Side-chain swaps in a minibinder against a MarR family regulator

The target is a MarR family DNA-binding transcriptional regulator from Paraburkholderia.

Target sequence: MRAGMRAARQRVDAKDQVKEPAKEPVKDPAKGQMKDRAKNASDTADGRLSDAAQDAAAATRGVSYFLTFKLDLIKSEMISRANAAYRPVVGLDVRSLRVLRIICDTPGITATTLKELTLIEKTLLSKLVADLIERKLVRRSIHPDDARHFQLWSTAAGKRIRTASDELGQVLETEMLSILSADEREELNRIVDKLVDVFRRSGKSRGD

Starting binder sequence: SSNKEDLERQLIRYARALREALGNKNDEAFEEAVAEIKRSLSGPDFNLTDIIAKVIAILLLRQ

Predicted structure:
Amino acid sequence: MRAGMRAARQRVDAKDQVKEPAKEPVKDPAKGQMKDRAKNASDTADGRLSDAAQDAAAATRGVSYFLTFKLDLIKSEMISRANAAYRPVVGLDVRSLRVLRIICDTPGITATTLKELTLIEKTLLSKLVADLIERKLVRRSIHPDDARHFQLWSTAAGKRIRTASDELGQVLETEMLSILSADEREELNRIVDKLVDVFRRSGKSRGD
Amino acid sequence: SSNKEDLERQLIRYARALREALGNKNDEAFEEAVAEIKRSLSGPDFNLTDIIAKVIAILLLRQ
């Protein structure tokens, strides 16, 4: 599996919260057993499965209908498609582009603050930043108030790559959500914005 | 506006941002990329990945 992408989602010391609530749906709160753990439920299954397989499929479908699990499936698929599209264009994946975006949005950001915002493990984050510097998308300078720290800045090329990746991301999102009407997409955004607003007020860490 | 009209606008914006990121100053290549976007979306069955690849190829190869 995509080690770099999986590492970013799982490397955070506080753990990826999307993964923590899932905790594996091996606990079937209402229905059957998950004795056949190697087999996941399929939404396409009909009544020809064995009784045990039918019970496992029903239990998995029940857990898979929680909003949290639906959002994780949607996010995972969208990130996978985004990586496939970004790599040929800019040579970077979603995680590297997220780091670049934060540097673009926060000129002069310190490595400590960048780690807090990305929740990427320190060694990997240093590697990603070094790669962005080698590509001349980011530069660094010694912090004017503390010579033991450095600040990170986007270059003109880094800003252009960030802009191109943002535009590609919008194209991908429109295509991935094309099953929704324009009205449905607008309403979805409105509902999600409301939820984000509430969680931002009450939450301390937001991990991307 | 329709889903295709949204995709067309977004793909054209992407082509513009990509040419800037590549430093491509060839206006004819950009117009070709725009024409390719419109042509590809006019059909009933288009492949977004293929359209993106064609735009990339035009802007990379026709600097």

All structures are computed, and each change in binding reflects how a prediction rates the mutant's interface, not a measurement.

Mutant 1. The binder receives lysine in place of Leu7 and methionine in place of both Leu18 and Ile52. The predicted effect is strongly negative, and no reliable binding position emerges. Leu7 originally lies against target Thr174 and Glu175, Ile52 meets target Leu168, and Leu18 grazes target Val89 and Ala164. Disturbed packing is a plausible cause, though no single swap can be blamed. The starting binder remains the working design.

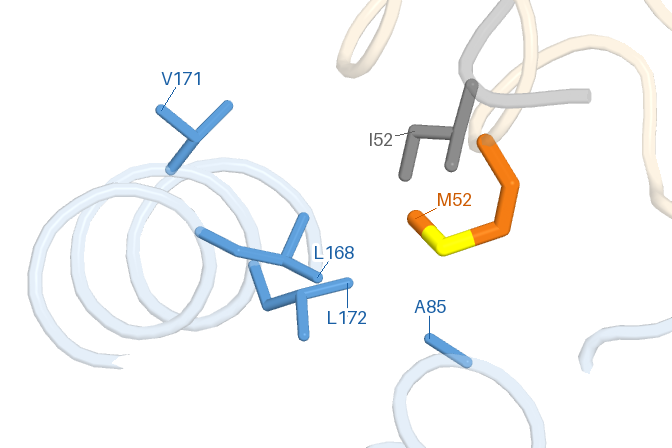
Methionine (orange) in place of Ile52 (gray), with target Ala85, Leu168, Val171 and Leu172 in blue. Here and below, any dashes link polar atoms that lie close in one sampled model; the text goes by what most predictions agree on, which may be fewer bonds.

Mutant 2. Arginine in place of Ile56, in the binder's third helix, is predicted to improve binding greatly. Isoleucine only rests on target Val89, whereas arginine keeps that contact and hydrogen-bonds to the backbone of target Pro88 and Val89. Its long side chain probably helps by bringing donors within reach of backbone carbonyls. Elsewhere, binder Asn3 gains a hydrogen bond to the backbone of target Ser178, and binder Leu7 reaches target Val171. This becomes the working design.

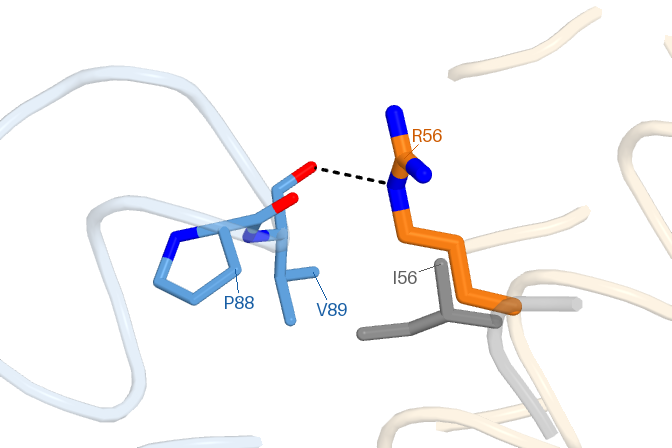
Arginine in place of Ile56, with target Pro88 and Val89.

Mutant 3. With lysine in place of Leu11, isoleucine in place of Leu48 and asparagine in place of Ile52, the binder is far inferior by the score. Its placement becomes uncertain. The original side chains together cover target Leu168, Val171 and Glu175, and lysine and asparagine probably suit the nonpolar part of that surface poorly.

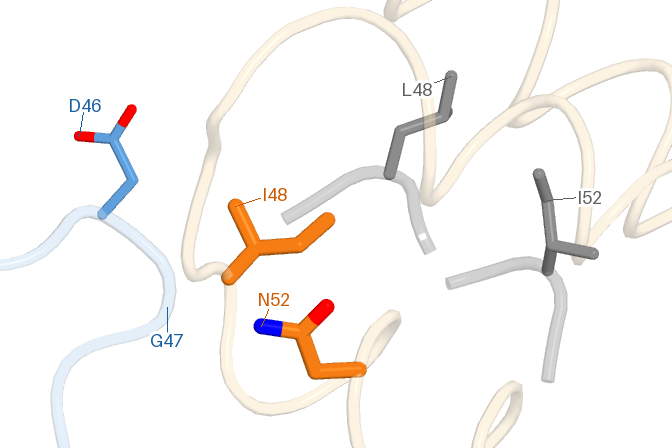
Isoleucine in place of Leu48 and asparagine in place of Ile52, with the old binder laid onto the new pose and target Asp46 and Gly47 drawn.

Mutant 4. Glycine in place of Ala17, in the first helix, is expected to hurt badly. Alanine nestles against target Thr163, Ala164 and Glu167, while the mutant yields no dependable complex. Losing the methyl group may both remove packing and loosen the helix.

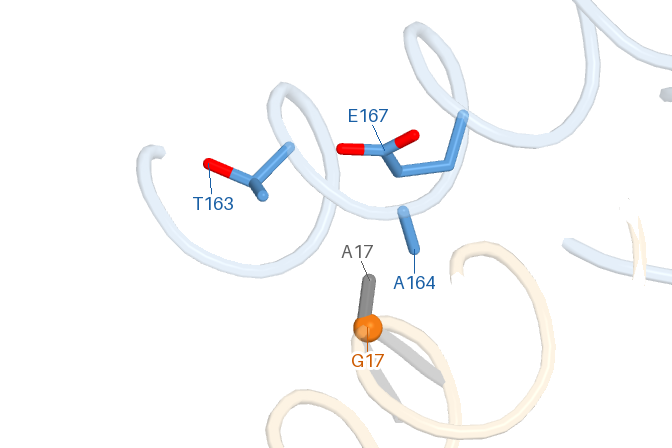
Glycine in place of Ala17, with target Thr163, Ala164 and Glu167.

Mutant 5. For valine in place of Leu18, the predicted effect is strongly negative. Leucine contacts target Val89 in the working design, but the mutant cannot be placed with confidence. Valine is shorter and less favorable in helices, and either property could contribute.

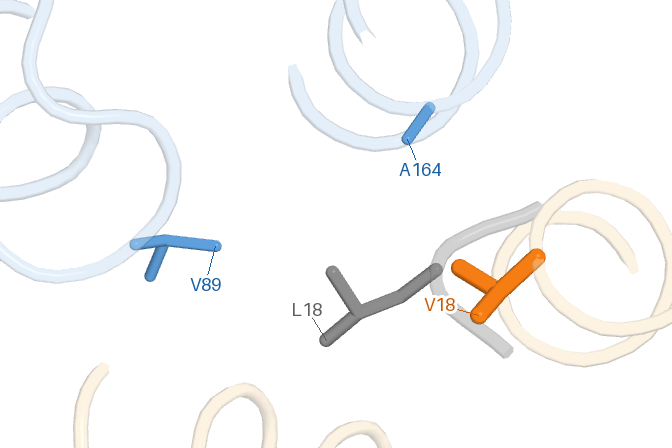
Valine in place of Leu18, with target Val89 and Ala164.

Mutant 6. Glutamate in place of Asn3, aspartate in place of Ile52 and threonine in place of Arg56 are together predicted to impair binding severely. No trustworthy arrangement results. The swaps remove side chains that bond to the target backbone, Asn3 at Ser178 and Leu180 and Arg56 at Pro88 and Val89. They also put a charge where Ile52 meets target Leu168, so several causes are possible.

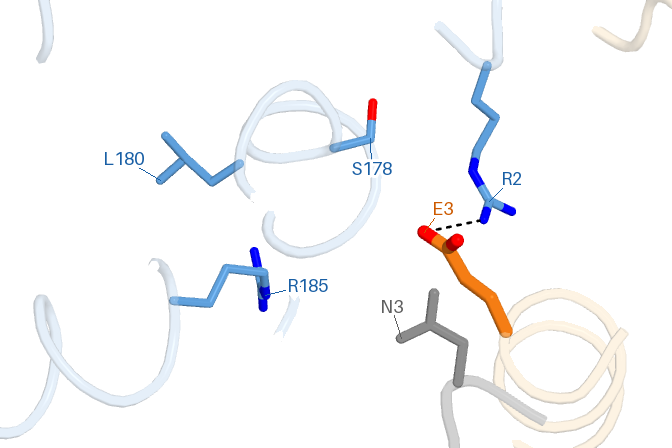
Glutamate in place of Asn3, with target Arg2, Ser178, Leu180 and Arg185.

Mutant 7. A binder with leucine in place of Asn3, isoleucine in place of Gln10 and tyrosine in place of Leu18 is far inferior by the score. Its docking is unresolved. Gln10 normally lies along target Gln170 and Val171 and hydrogen-bonds to Thr174. Nonpolar side chains cannot reproduce the bonds of Asn3 or Gln10, and tyrosine may crowd target Val89.

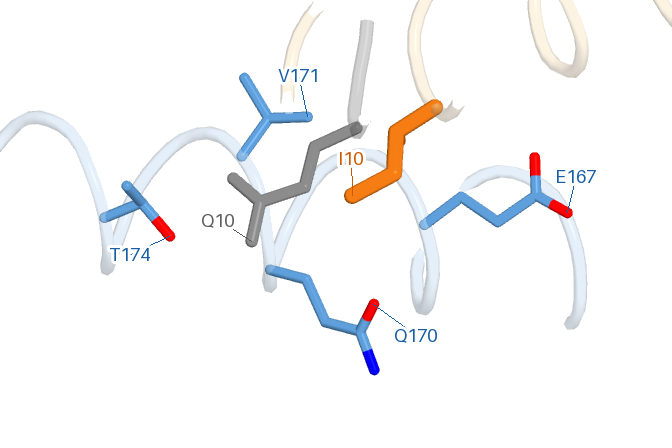
Isoleucine in place of Gln10, with target Glu167, Gln170, Val171 and Thr174.

Mutant 8. On its own, methionine in place of Gln10 is expected to hurt greatly. The binder again lacks a convincing position. Methionine has similar reach but no amide, which suggests that the hydrogen bond to target Thr174 matters.

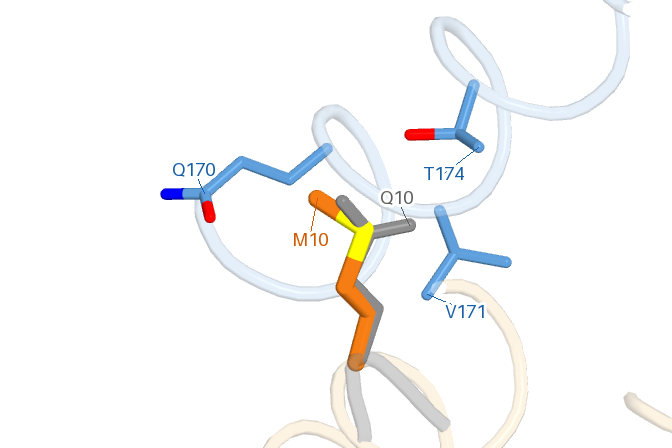
Methionine in place of Gln10, with target Gln170, Val171 and Thr174.

Mutant 9. Tyrosine in place of Ala21, in the first helix, is predicted to impair binding sharply. The ring keeps alanine's contact with target Arg160 and adds Ile161, but binder Arg56 loses its bond to the backbone of target Val89. The extra bulk may disturb how the binder sits.

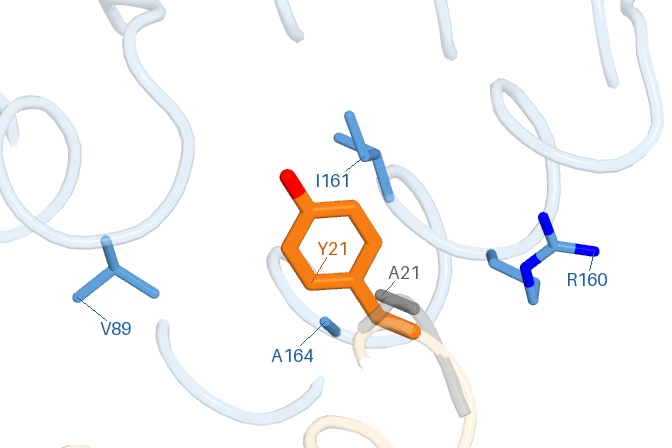
Tyrosine in place of Ala21, with target Val89, Arg160, Ile161 and Ala164.

Mutant 10. The swaps are isoleucine in place of Ser2, arginine in place of Leu7 and isoleucine in place of Gln10. Their predicted effect is strongly negative, leaving the complex ill defined. Ser2, in a loop, has no stable target contact. Likelier causes are the charge introduced where Leu7 meets target Val171 and Thr174, and the loss of the Gln10 amide.

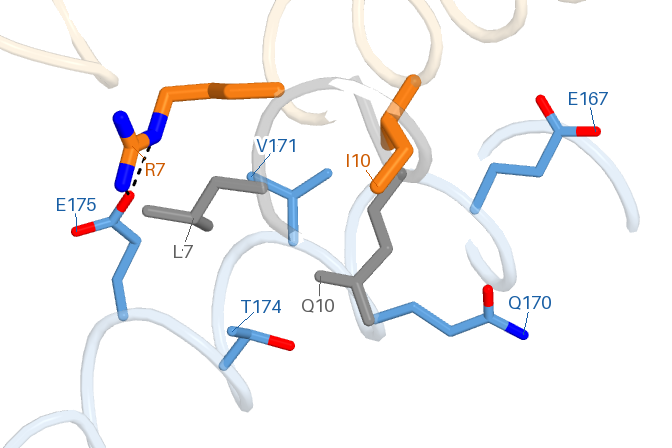
Isoleucine in place of Gln10 and arginine in place of Leu7, with target Glu167, Gln170, Val171, Thr174 and Glu175.

Mutant 11. Phenylalanine in place of Tyr14, in the first helix, is expected to help. Both rings sit against target Val89, Glu167 and Leu168, and binder Arg56 loses its bond to the Val89 backbone, so the contacts do not explain the gain. The partly nonpolar site may prefer a ring without a hydroxyl. The working design takes on this swap.

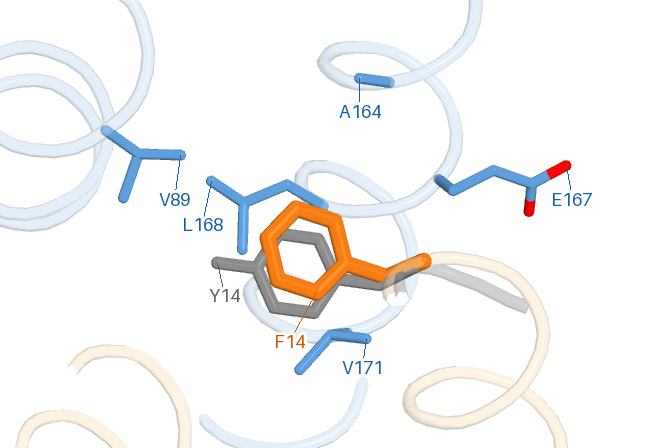
Phenylalanine in place of Tyr14, with target Val89, Ala164, Glu167, Leu168 and Val171.

Mutant 12. Alanine in place of Phe14, leucine in place of Glu31 and threonine in place of Arg56 are predicted to impair binding greatly. Alanine retains only target Glu167, while threonine loses the bond to target Pro88 and merely brushes Val89. Position 31, in the second helix, has no lasting contact either way. The binder shifts, bringing its Ala17 and Ala21 against target Glu167 and Ile161, respectively. Its Asn3 loses bonds to target Ser178 and Arg185, and its Asp6 loses a salt bridge to Arg185.

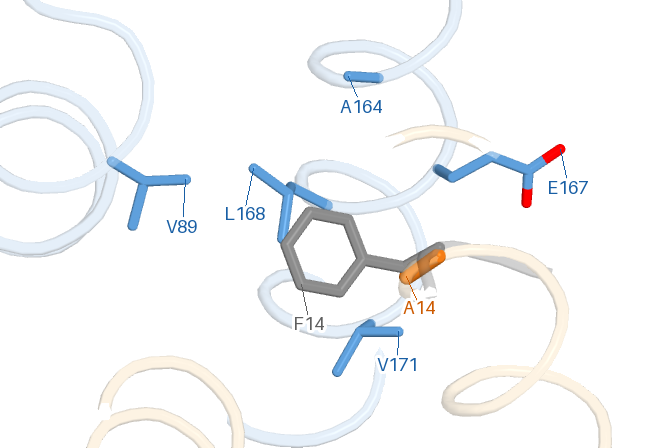
Alanine in place of Phe14, with target Val89, Ala164, Glu167, Leu168 and Val171.

Mutant 13. With valine in place of both Leu48 and Arg56, and arginine in place of Leu60, the binder is superior by the score. Val48 keeps target Glu175 but gives up Val171, Val56 still touches target Val89, and binder Leu7 loses target Glu175. Arg60, replacing a leucine with no steady contact, hydrogen-bonds to the backbone of target Pro88 and Val89. It appears to take over the role of Arg56 from one helical turn away, although its contribution is not isolated. All three swaps enter the working design.

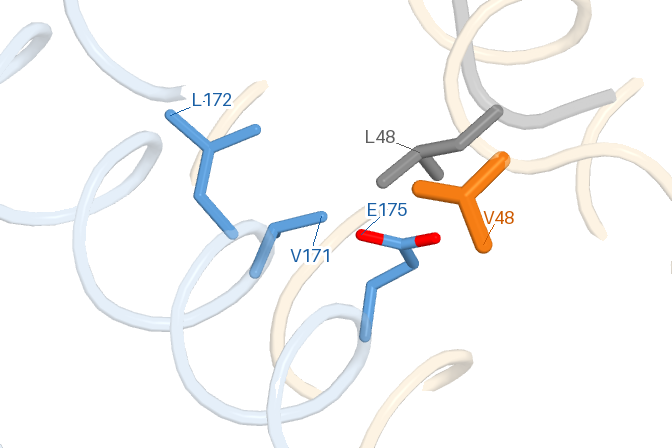
Valine in place of Leu48, with target Val171, Leu172 and Glu175.

Mutant 14. For aspartate in place of Gln10, tyrosine in place of Arg13 and asparagine in place of Glu20, the predicted effect is negative. Each position keeps its target partners: Gln170, Val171 and Thr174 for position 10, Glu167 for 13 and Arg160 for 20. Binder Asn3 and Leu7 gain some packing, but Asn3 loses its bond to target Leu180. That loss, or a less favorable charge near target Glu167, may be responsible.

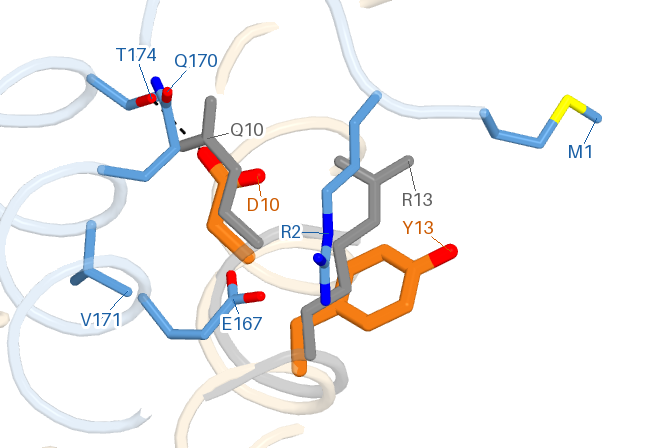
Aspartate in place of Gln10 and tyrosine in place of Arg13, with target residues including Glu167, Gln170, Val171 and Thr174.

Mutant 15. Glutamine in place of Asp6, with asparagine in place of both Gln10 and Val48, is expected to hurt severely. The salt bridge to target Arg185 disappears, and Asn10 only skims target Thr174 without bonding, although Asn48 still meets target Glu175. Binder Asn3 also loses its bonds to the target backbone, and binder Leu7 leaves Thr174, suggesting that the start of the first helix loses its hold.

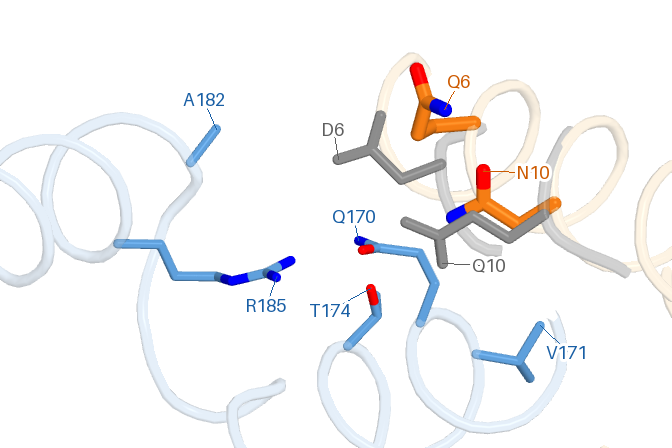
Asparagine in place of Gln10 and glutamine in place of Asp6, with target Gln170, Val171, Thr174, Ala182 and Arg185.

Mutant 16. Tyrosine in place of Phe14 is predicted to impair binding. The ring keeps target Glu167 and Leu168 but trades Val89 for Ala164, and binder Arg60 loses its bond to target Pro88. As mutant 11 suggests, the hydroxyl seems to be a liability here.

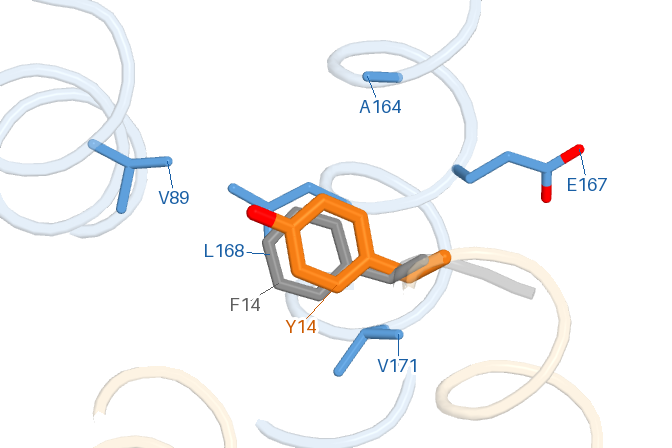
Tyrosine in place of Phe14, with target Val89, Ala164, Glu167, Leu168 and Val171.

Mutant 17. Carrying only alanine in place of Phe14, the binder is far inferior by the score. Alanine touches target Glu167 but not Val89 or Leu168, and binder Asn3 loses its bond to target Leu180. New contacts from binder Leu18 to target Leu168, and from binder Val48 to target Val171 and Glu175, apparently cannot make up for the ring.

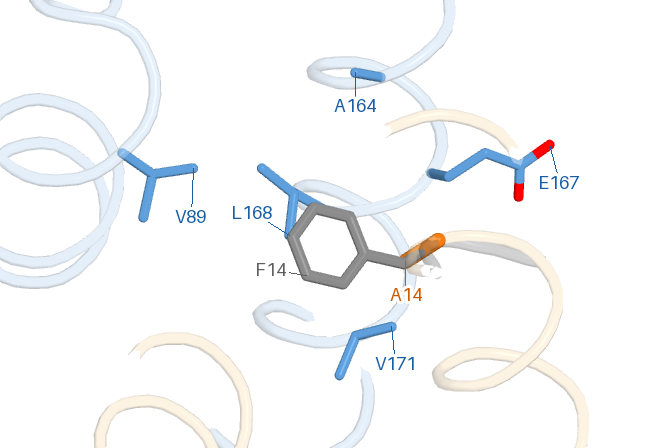
Alanine in place of Phe14, with target Val89, Ala164, Glu167, Leu168 and Val171.

The best design overall is mutant 13, which differs from the start by Phe14, Val48, Val56 and Arg60. It is far superior to the start by the score, and its interface is predicted with confidence.

Final binder sequence: SSNKEDLERQLIRFARALREALGNKNDEAFEEAVAEIKRSLSGPDFNVTDIIAKVVAILRLRQ

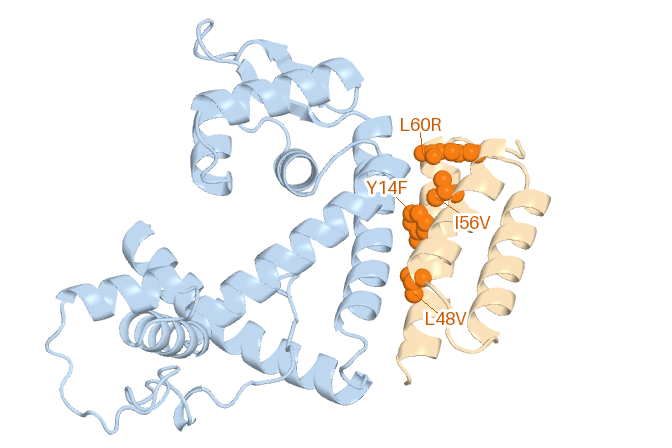
The final complex, with the target pale blue, the binder pale orange and side chains that differ from the start as orange spheres.

The predictions favor a nonpolar center flanked by polar anchors. Binder position 14 does best with phenylalanine against target Val89, Glu167 and Leu168, supported by nonpolar side chains at binder positions 7, 11, 18, 48, 52 and 56. Alanine suits positions 17 and 21, and glutamine at 10 supplies a hydrogen bond to target Thr174. At one end, binder Asn3 bonds to the backbone of target Ser178 and Leu180, and binder Asp6 pairs with target Arg185, though neither is varied alone. At the other, an arginine at binder position 56 or 60 reaches the target backbone around Pro88 and Val89.

Single swaps argue against methionine at 10, tyrosine and especially alanine at 14, glycine at 17, valine at 18 and tyrosine at 21. Combined swaps suggest, less firmly, keeping charged or polar side chains out of positions 7, 11 and 52.